Side-chain replacements in a minibinder against SoxR

The target is the redox-sensitive transcriptional activator SoxR from Actinomycetes: MSNANTLLTVGEAAYRSGATVAALHHYEELGLLSPQRTSGNQRRYPRHMLRRIALIRMASSVGIPLSDIREAMRELPEDRAPNRAEWEHLTGLWRDAIEERIDTLQQMRSQFIECIGCGCLSMSRCSIVNPNDKLAPPPPKASEAG

The starting binder has 64 residues: SIRESLRLFLSADDRYFDVWDRAEAAAASGGSSDDDEDDELIDKAYEPAQYYVDKLVKELRALQ

Folding the sequences together gives this model.
């Protein structure tokens, strides 16, 4: 546990996580990351933090609001790597969100395929594509910072 | 596909934690005189997990 605390510079953390340096600074500003500081005021990212950065990137890509991401990560330990049970709780939330999004997109695609198969190509007039939903308004904006 | 990428990410995640669990068990039973070796094993398991994170993120962004 404590032996996995090798400290990375911001450049090393960005390179290994796939995030930009600017993104890492932004995550810190939003309270999603709390890197350590040396006596010389240099940021240091414990190696276990790379996993936190990956979760933030995935959750943002799925559209999970930053407030929900921060709340979930607040439950994880900040001074050590999470154990398997703690991690599986969090990735279960991400997995459920990703699977729900995939199911939604698959349902839309299947409805388009069925519409094409029935000879209806007008999306606004196809009862399969627009069943009583009448082009429902988009969901309210939850968070644009993702 | 995104579902395949999700499955690969979860598999790499399990392997990553298998390495973690082995390192934790070794530390408990005999101390961790080889912390650099454990760090290297964890880094090796991290690389494929990170690769599938990047692939999944790219595919999810392409859906939008």
């Amino acid at each position: 546990m404590s032996n996995a605390n090798t400290l990375l510079t911001v450049g090393e953390a960005a390179y290994r996580s796939g995030a930009t340096v600017a993104a890492l600074h932004h995550y810190e500003e939003l309270g999603l990351l709390s890197p350590q500081r040396t006596s010389g005021n240099q940021r240091r990212y414990p190696r276990h933090m790379l996993r936190r950065i990956a979760l933030i990137r995935m959750a943002s890509s799925v559209g999970i609001p930053l407030s929900d991401i921060r709340e979930a990560m607040r439950e994880l330990p900040e001074d050590r790597a999470p154990n398997r049970a703690e991690w599986e709780h969090l990735t279960g939330l991400w997995r459920d969100a990703i699977e729900e999004r995939i199911d939604t997109l698959q349902q839309m695609r299947s409805q388009f395929i069925e519409c094409i198969g029935c000879g209806c190509l007008s999306m606004s007039r196809c009862s399969i594509v627009n069943p009583n939903d009448k082009l429902a308004p988009p969901p309210p904006k939850a968070s644009e910072a993702g | 596909s995104i579902r395949e990428s999700l499955r690969l990410f979860l598999s790499a995640d399990d392997r990553y934690f298998d390495v973690w669990d082995r390192a934790e068990a070794a530390a408990a039973s005999g101390g961790s005189s080889d912390d650099d070796e454990d760090d290297e094993l964890i880094d090796k398991a991290y690389e494929p997990a990170q690769y599938y994170v990047d692939k999944l993120v790219k595919e999810l962004r392409a859906l939008q």

The site is mostly helical, combining nonpolar target residues such as Ala54, Met58, Trp87 and Ile102 with the basic Arg16, Arg47, Arg51, Arg57 and Arg84. Two binder helices lie against it. Each step alters the incumbent, the best binder so far. All structures and binding effects described here are computed predictions, not laboratory measurements.

1. Val57→Leu enlarges a side chain in the binder's second helix that rests against target Arg57 and Met58. The replacement is predicted to compromise affinity. No reliable pose emerges, so crowding by the longer leucine is only a possibility.

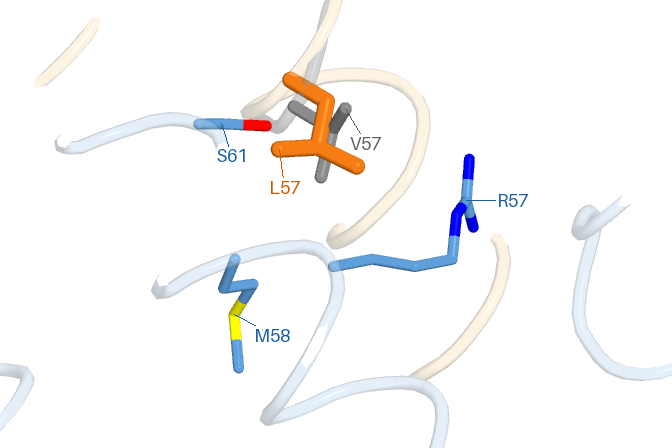
Val57→Leu overlaid on the earlier pose, with the old side chain gray, the new one orange, and target Arg57, Met58 and Ser61 blue. These views use one predicted model apiece and draw its polar contacts as dashes; some don't hold up in repeat predictions, and the text doesn't count them.

2. Tyr16→Glu, in the first helix, exchanges a ring lying against target Arg51 for an acid. Once it is made, the modelled interaction is undermined. The binder cannot be placed with confidence; an opposite charge may be a poor substitute for a broad ring against this arginine.

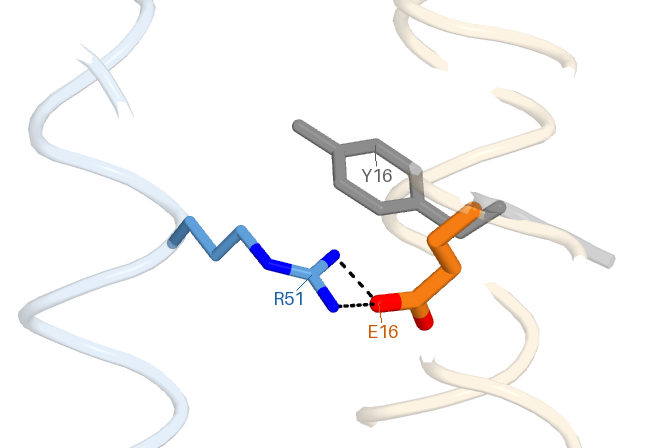
Tyr16→Glu beside target Arg51.

3. Trp20→Met puts a flexible chain where a first-helix indole touches target Ala4 and Ala81. Predicted affinity stands far above that of the incumbent, and the replacement is kept. Met20 makes no consistent target contact, but binder Phe17 now reaches target Asn83. Shedding bulk may let the helix settle better.

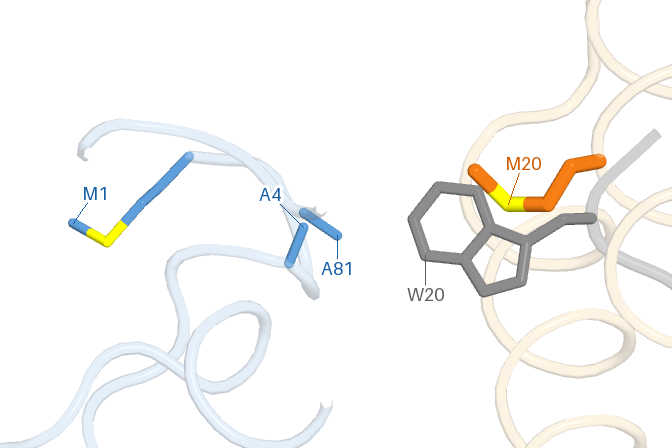
Trp20→Met with target Met1, Ala4 and Ala81.

4. Asp14→Ala removes a first-helix carboxylate that pairs with target Arg84 but also lies near the like-charged target Glu88. Afterward, the computed affinity is much lower. Alanine only grazes Arg84, suggesting that the salt bridge outweighs any repulsion.

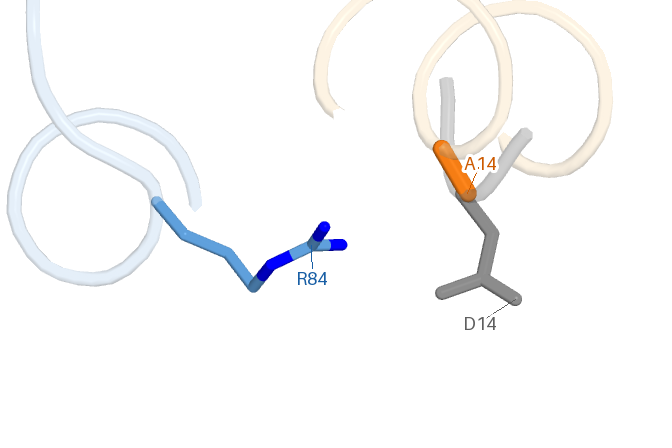
Asp14→Ala beside target Arg84.

5. Val57→Thr introduces a hydroxyl where valine meets target Arg57, Met58 and Ser61. Should the binder carry it, affinity is expected to fall sharply. The pose is uncertain, but threonine nearly matches valine in shape, which points to polarity as the cost. Taken with the leucine result, this suggests a need for a compact, nonpolar group.

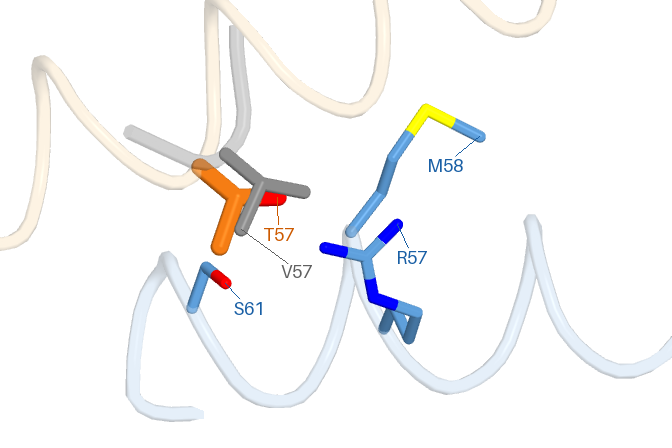
Val57→Thr overlaid on the earlier pose, with target Arg57, Met58 and Ser61.

6. Tyr46→Ile replaces a second-helix residue that hydrogen-bonds to the backbone of target Arg16 and lies against target Leu50 and Arg51. For this variant, predicted binding is much lower. No dependable arrangement is found; isoleucine presumably lacks the ring's reach and flat surface, and its side chain cannot hydrogen-bond.

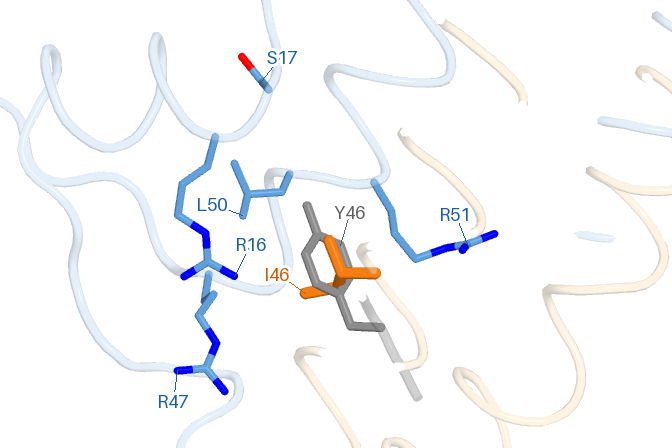
Tyr46→Ile among target Arg16, Ser17, Arg47, Leu50 and Arg51.

7. Tyr16→Arg and Glu47→Lys alter the binder's ring against target Arg51 and its second-helix salt bridge to target Arg16, respectively. The pair severely compromises modelled affinity. The pose is unresolved. Added positive charge plausibly repels these arginines, though the two effects cannot be separated.

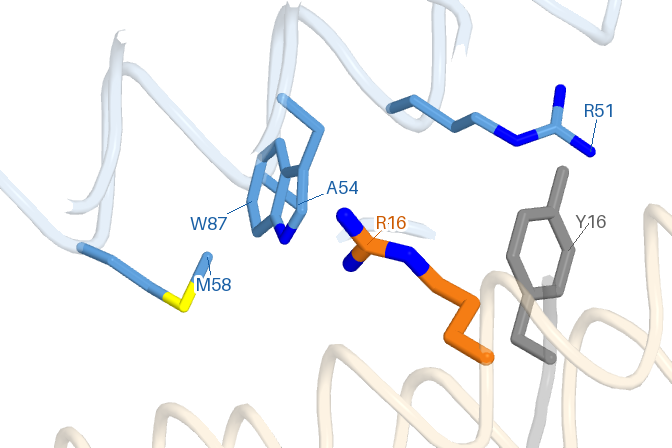
Tyr16→Arg with target Arg51, Ala54, Met58 and Trp87.

8. Phe17→Trp enlarges a first-helix ring touching target Asn83, Arg84 and Trp87, while Asp43→Ile removes a second-helix acid bridging target Arg16 and Arg47. Once both are made, the predicted interaction is badly undermined. With no trustworthy pose, the cause could be added bulk, lost charge or both.

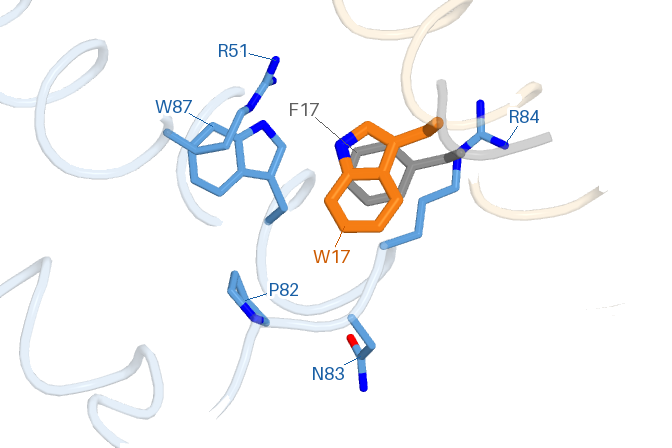
Phe17→Trp among target Arg51, Asn83, Arg84 and Trp87.

9. Tyr16→Trp widens the ring against target Arg51, and Asp21→Pro replaces a first-helix acid paired with target Arg84. Computed affinity stands far below that of the incumbent. The binder has no well-defined placement. Proline cannot form the salt bridge and may distort the helix, but tryptophan could also contribute.

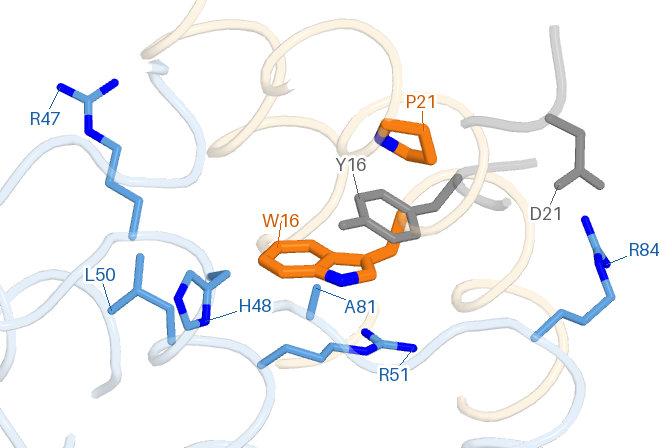
Tyr16→Trp and Asp21→Pro with target Arg47, Arg51, Ala81 and Arg84.

10. Tyr16→Gln and Glu47→Lys again change the binder's contacts with target Arg51 and Arg16, this time with a neutral amide replacing the ring. After both, predicted affinity is much lower. The geometry is uncertain. As in step 7, ring loss and charge reversal are both plausible causes.

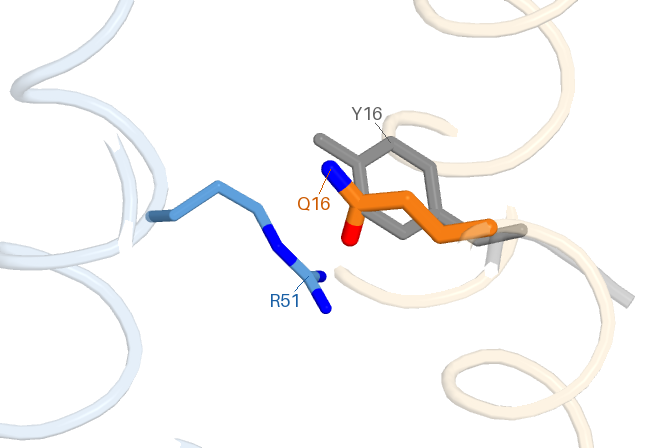
Tyr16→Gln overlaid on the earlier pose, beside target Arg51.

11. Phe9→Tyr adds a hydroxyl to a first-helix ring contacting target Met58, Trp87 and Thr91. Should the binder carry it, affinity is expected to rise, and this variant becomes the incumbent. Tyr9 stays against Met58 and hydrogen-bonds to Trp87, while binder Asp14 is no longer close to target Glu88. Either the new bond or the eased repulsion may account for the gain.

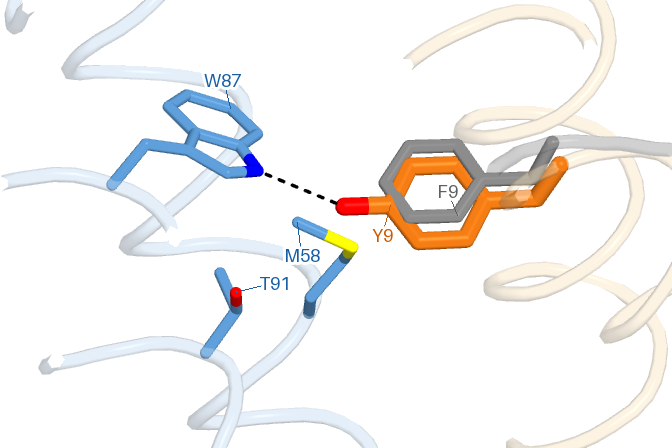
Phe9→Tyr with target Met58, Trp87 and Thr91.

12. Gln50→Tyr replaces a second-helix amide that touches target Ser17 and hydrogen-bonds to its backbone. For this replacement, modelled binding is far lower. No convincing pose results; the large, rigid ring may be unable to fit where glutamine makes its bond.

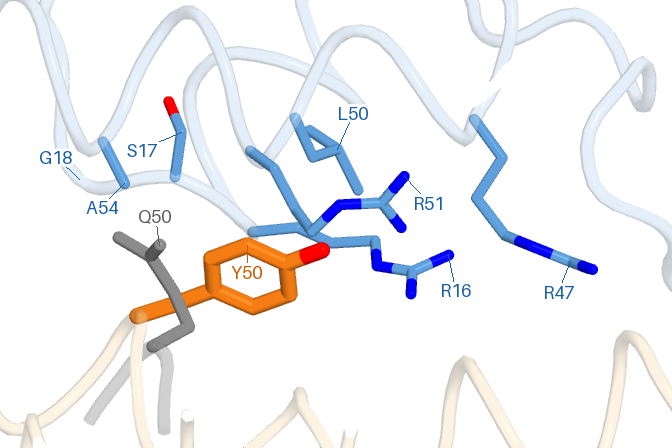
Gln50→Tyr near target Arg16, Ser17, Gly18 and Leu50.

13. Phe17→Gln removes the ring against target Asn83, Arg84 and Trp87, while Arg61→Lys changes a second-helix residue touching target Ser61 near the like-charged target Arg57. Predicted affinity stands above that of the incumbent, and both are carried forward. Gln17 hydrogen-bonds to target Arg51 and still touches Arg84; Lys61 keeps the Ser61 contact without the close approach to Arg57. Either could help, and neither is tested alone. Elsewhere, binder Ile42 and Gln50 gain contact with target Arg47 and Arg16, respectively. Against this, binder Tyr9 and Tyr46 lose their hydrogen bonds, binder Asp13 loses its packing against Trp87, and binder Asp14 again nears target Glu88.

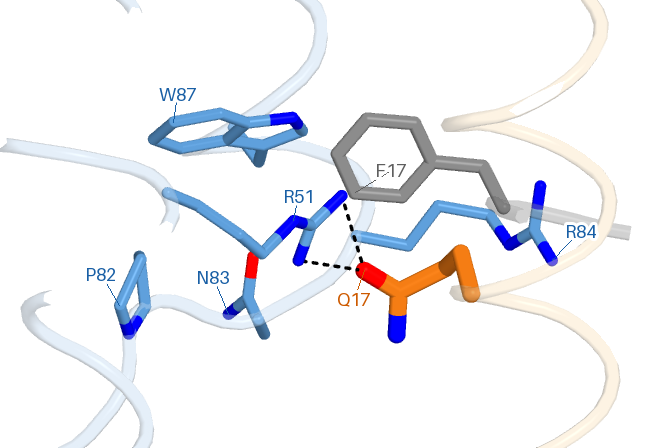
Phe17→Gln among target Arg51, Asn83, Arg84 and Trp87.

14. Asp43→Asn neutralizes the acid bridging target Arg16 and Arg47. The replacement is predicted to compromise affinity severely. Although no reliable pose is available, the side chains are so alike in size that the charge itself probably matters, consistent with step 8.

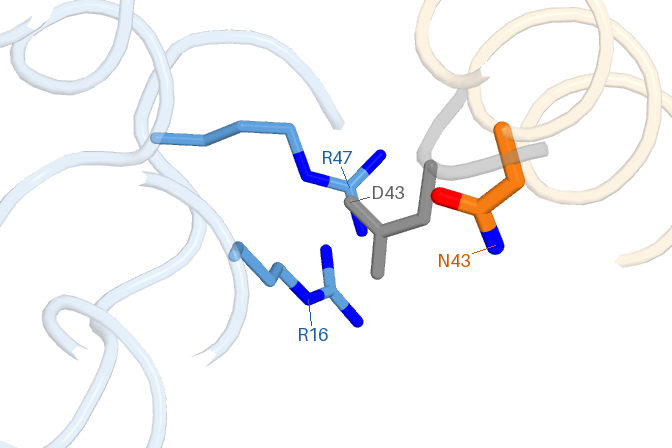
Asp43→Asn with target Arg16 and Arg47.

15. Ile42→Leu moves the branch point of a second-helix side chain touching target Asn3 and Arg47. Once it is made, the computed interaction is roughly preserved, and the incumbent stays. Leucine keeps both contacts, although binder Gln50 loses touch with target Arg16. Either shape seems to serve.

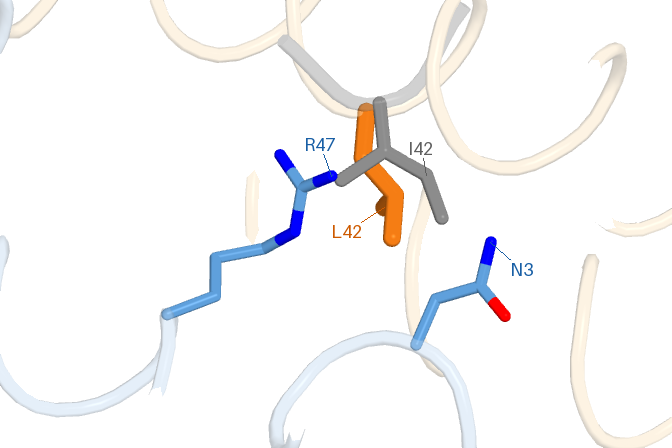
Ile42→Leu with target Asn3 and Arg47.

16. Leu10→Phe places a ring where the first helix meets target Trp94 and Arg95. Expected affinity stands below that of the incumbent. Phe10 touches target Thr91 and Arg95, but binder positions 6, 9 and 10 all lose Trp94. Binder Val57 also loses target Met58, while binder Leu63 gains target Gln106. The ring appears to displace the surrounding nonpolar packing.

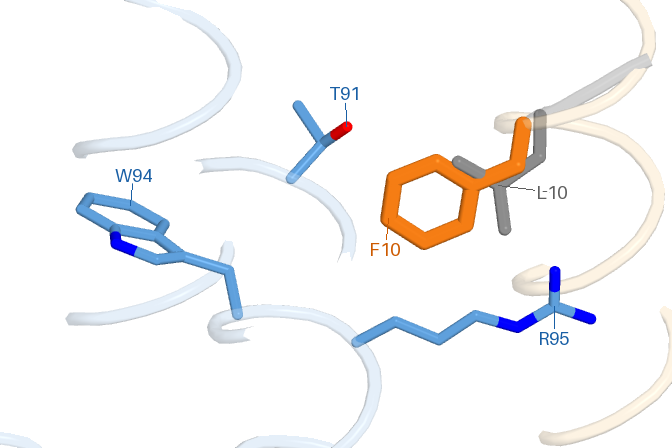
Leu10→Phe with target Thr91, Trp94 and Arg95.

17. Val53→Ser puts a small polar group where the second helix rests on target Ala54 and Met58. After the replacement, modelled affinity is lower. Serine retains only Met58, and a new hydrogen bond between binder Asp39 and target Asn3 apparently does not repay the lost nonpolar contact.

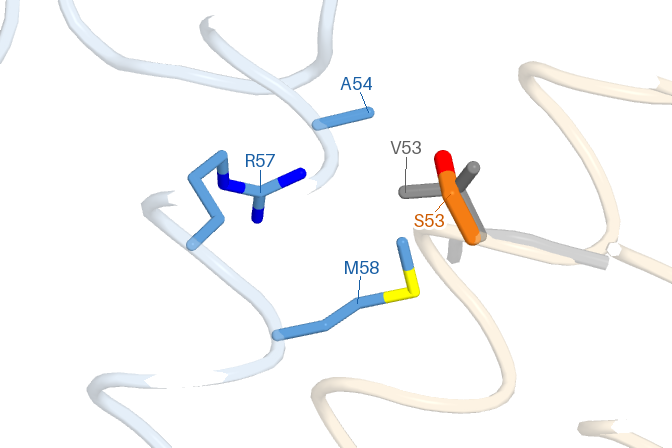
Val53→Ser with target Ala54, Arg57 and Met58.

18. Asp13→Arg reverses a first-helix charge that pairs with target Arg51 and accepts a hydrogen bond from target Trp87. Should the binder carry it, affinity is predicted to fall steeply. The pose is unresolved, but a long cation would probably forfeit both interactions and repel Arg51.

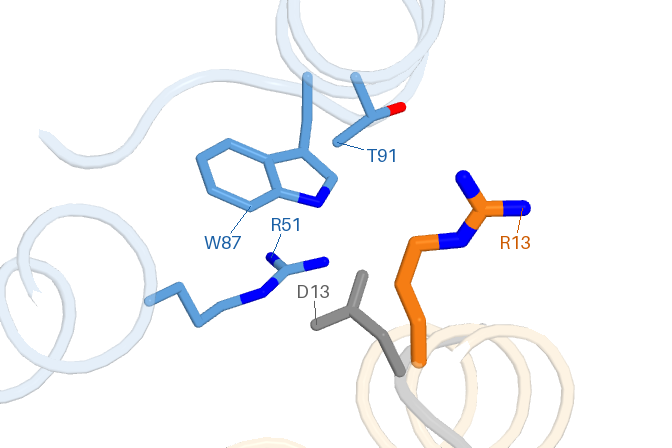
Asp13→Arg overlaid on the earlier pose, with target Arg51, Trp87 and Thr91.

The best design carries Phe9→Tyr, Phe17→Gln, Trp20→Met and Arg61→Lys, and is predicted to bind far better than the starting binder: SIRESLRLYLSADDRYQDVMDRAEAAAASGGSSDDDEDDELIDKAYEPAQYYVDKLVKELKALQ

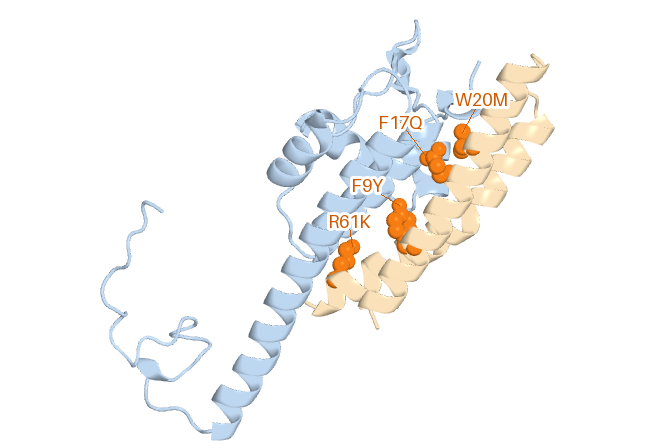
The final complex, with the target pale blue, the binder pale orange, and side chains that differ from the start as orange spheres.

The predictions favor a binder that meets the target's arginines with acids: Asp13 against Arg51, Asp14 against Arg84, and Asp43 against Arg16 and Arg47. They also favor aliphatic groups of modest size on the nonpolar surface, with binder Val53 and Val57 at target Met58 and binder Leu10 at target Trp94. Binder Tyr16 and Tyr46 are best retained against target Arg51, as is binder Gln50 at the backbone of target Ser17.

Elsewhere on the binder, the predictions prefer methionine to tryptophan at 20, tyrosine to phenylalanine at 9, and Gln17 with Lys61 as a pair, while position 42 accepts isoleucine or leucine. They disfavor removing or reversing the charges at 13, 14 and 43, adding bulk at 10, 50 or 57, and putting polar groups in place of the two valines.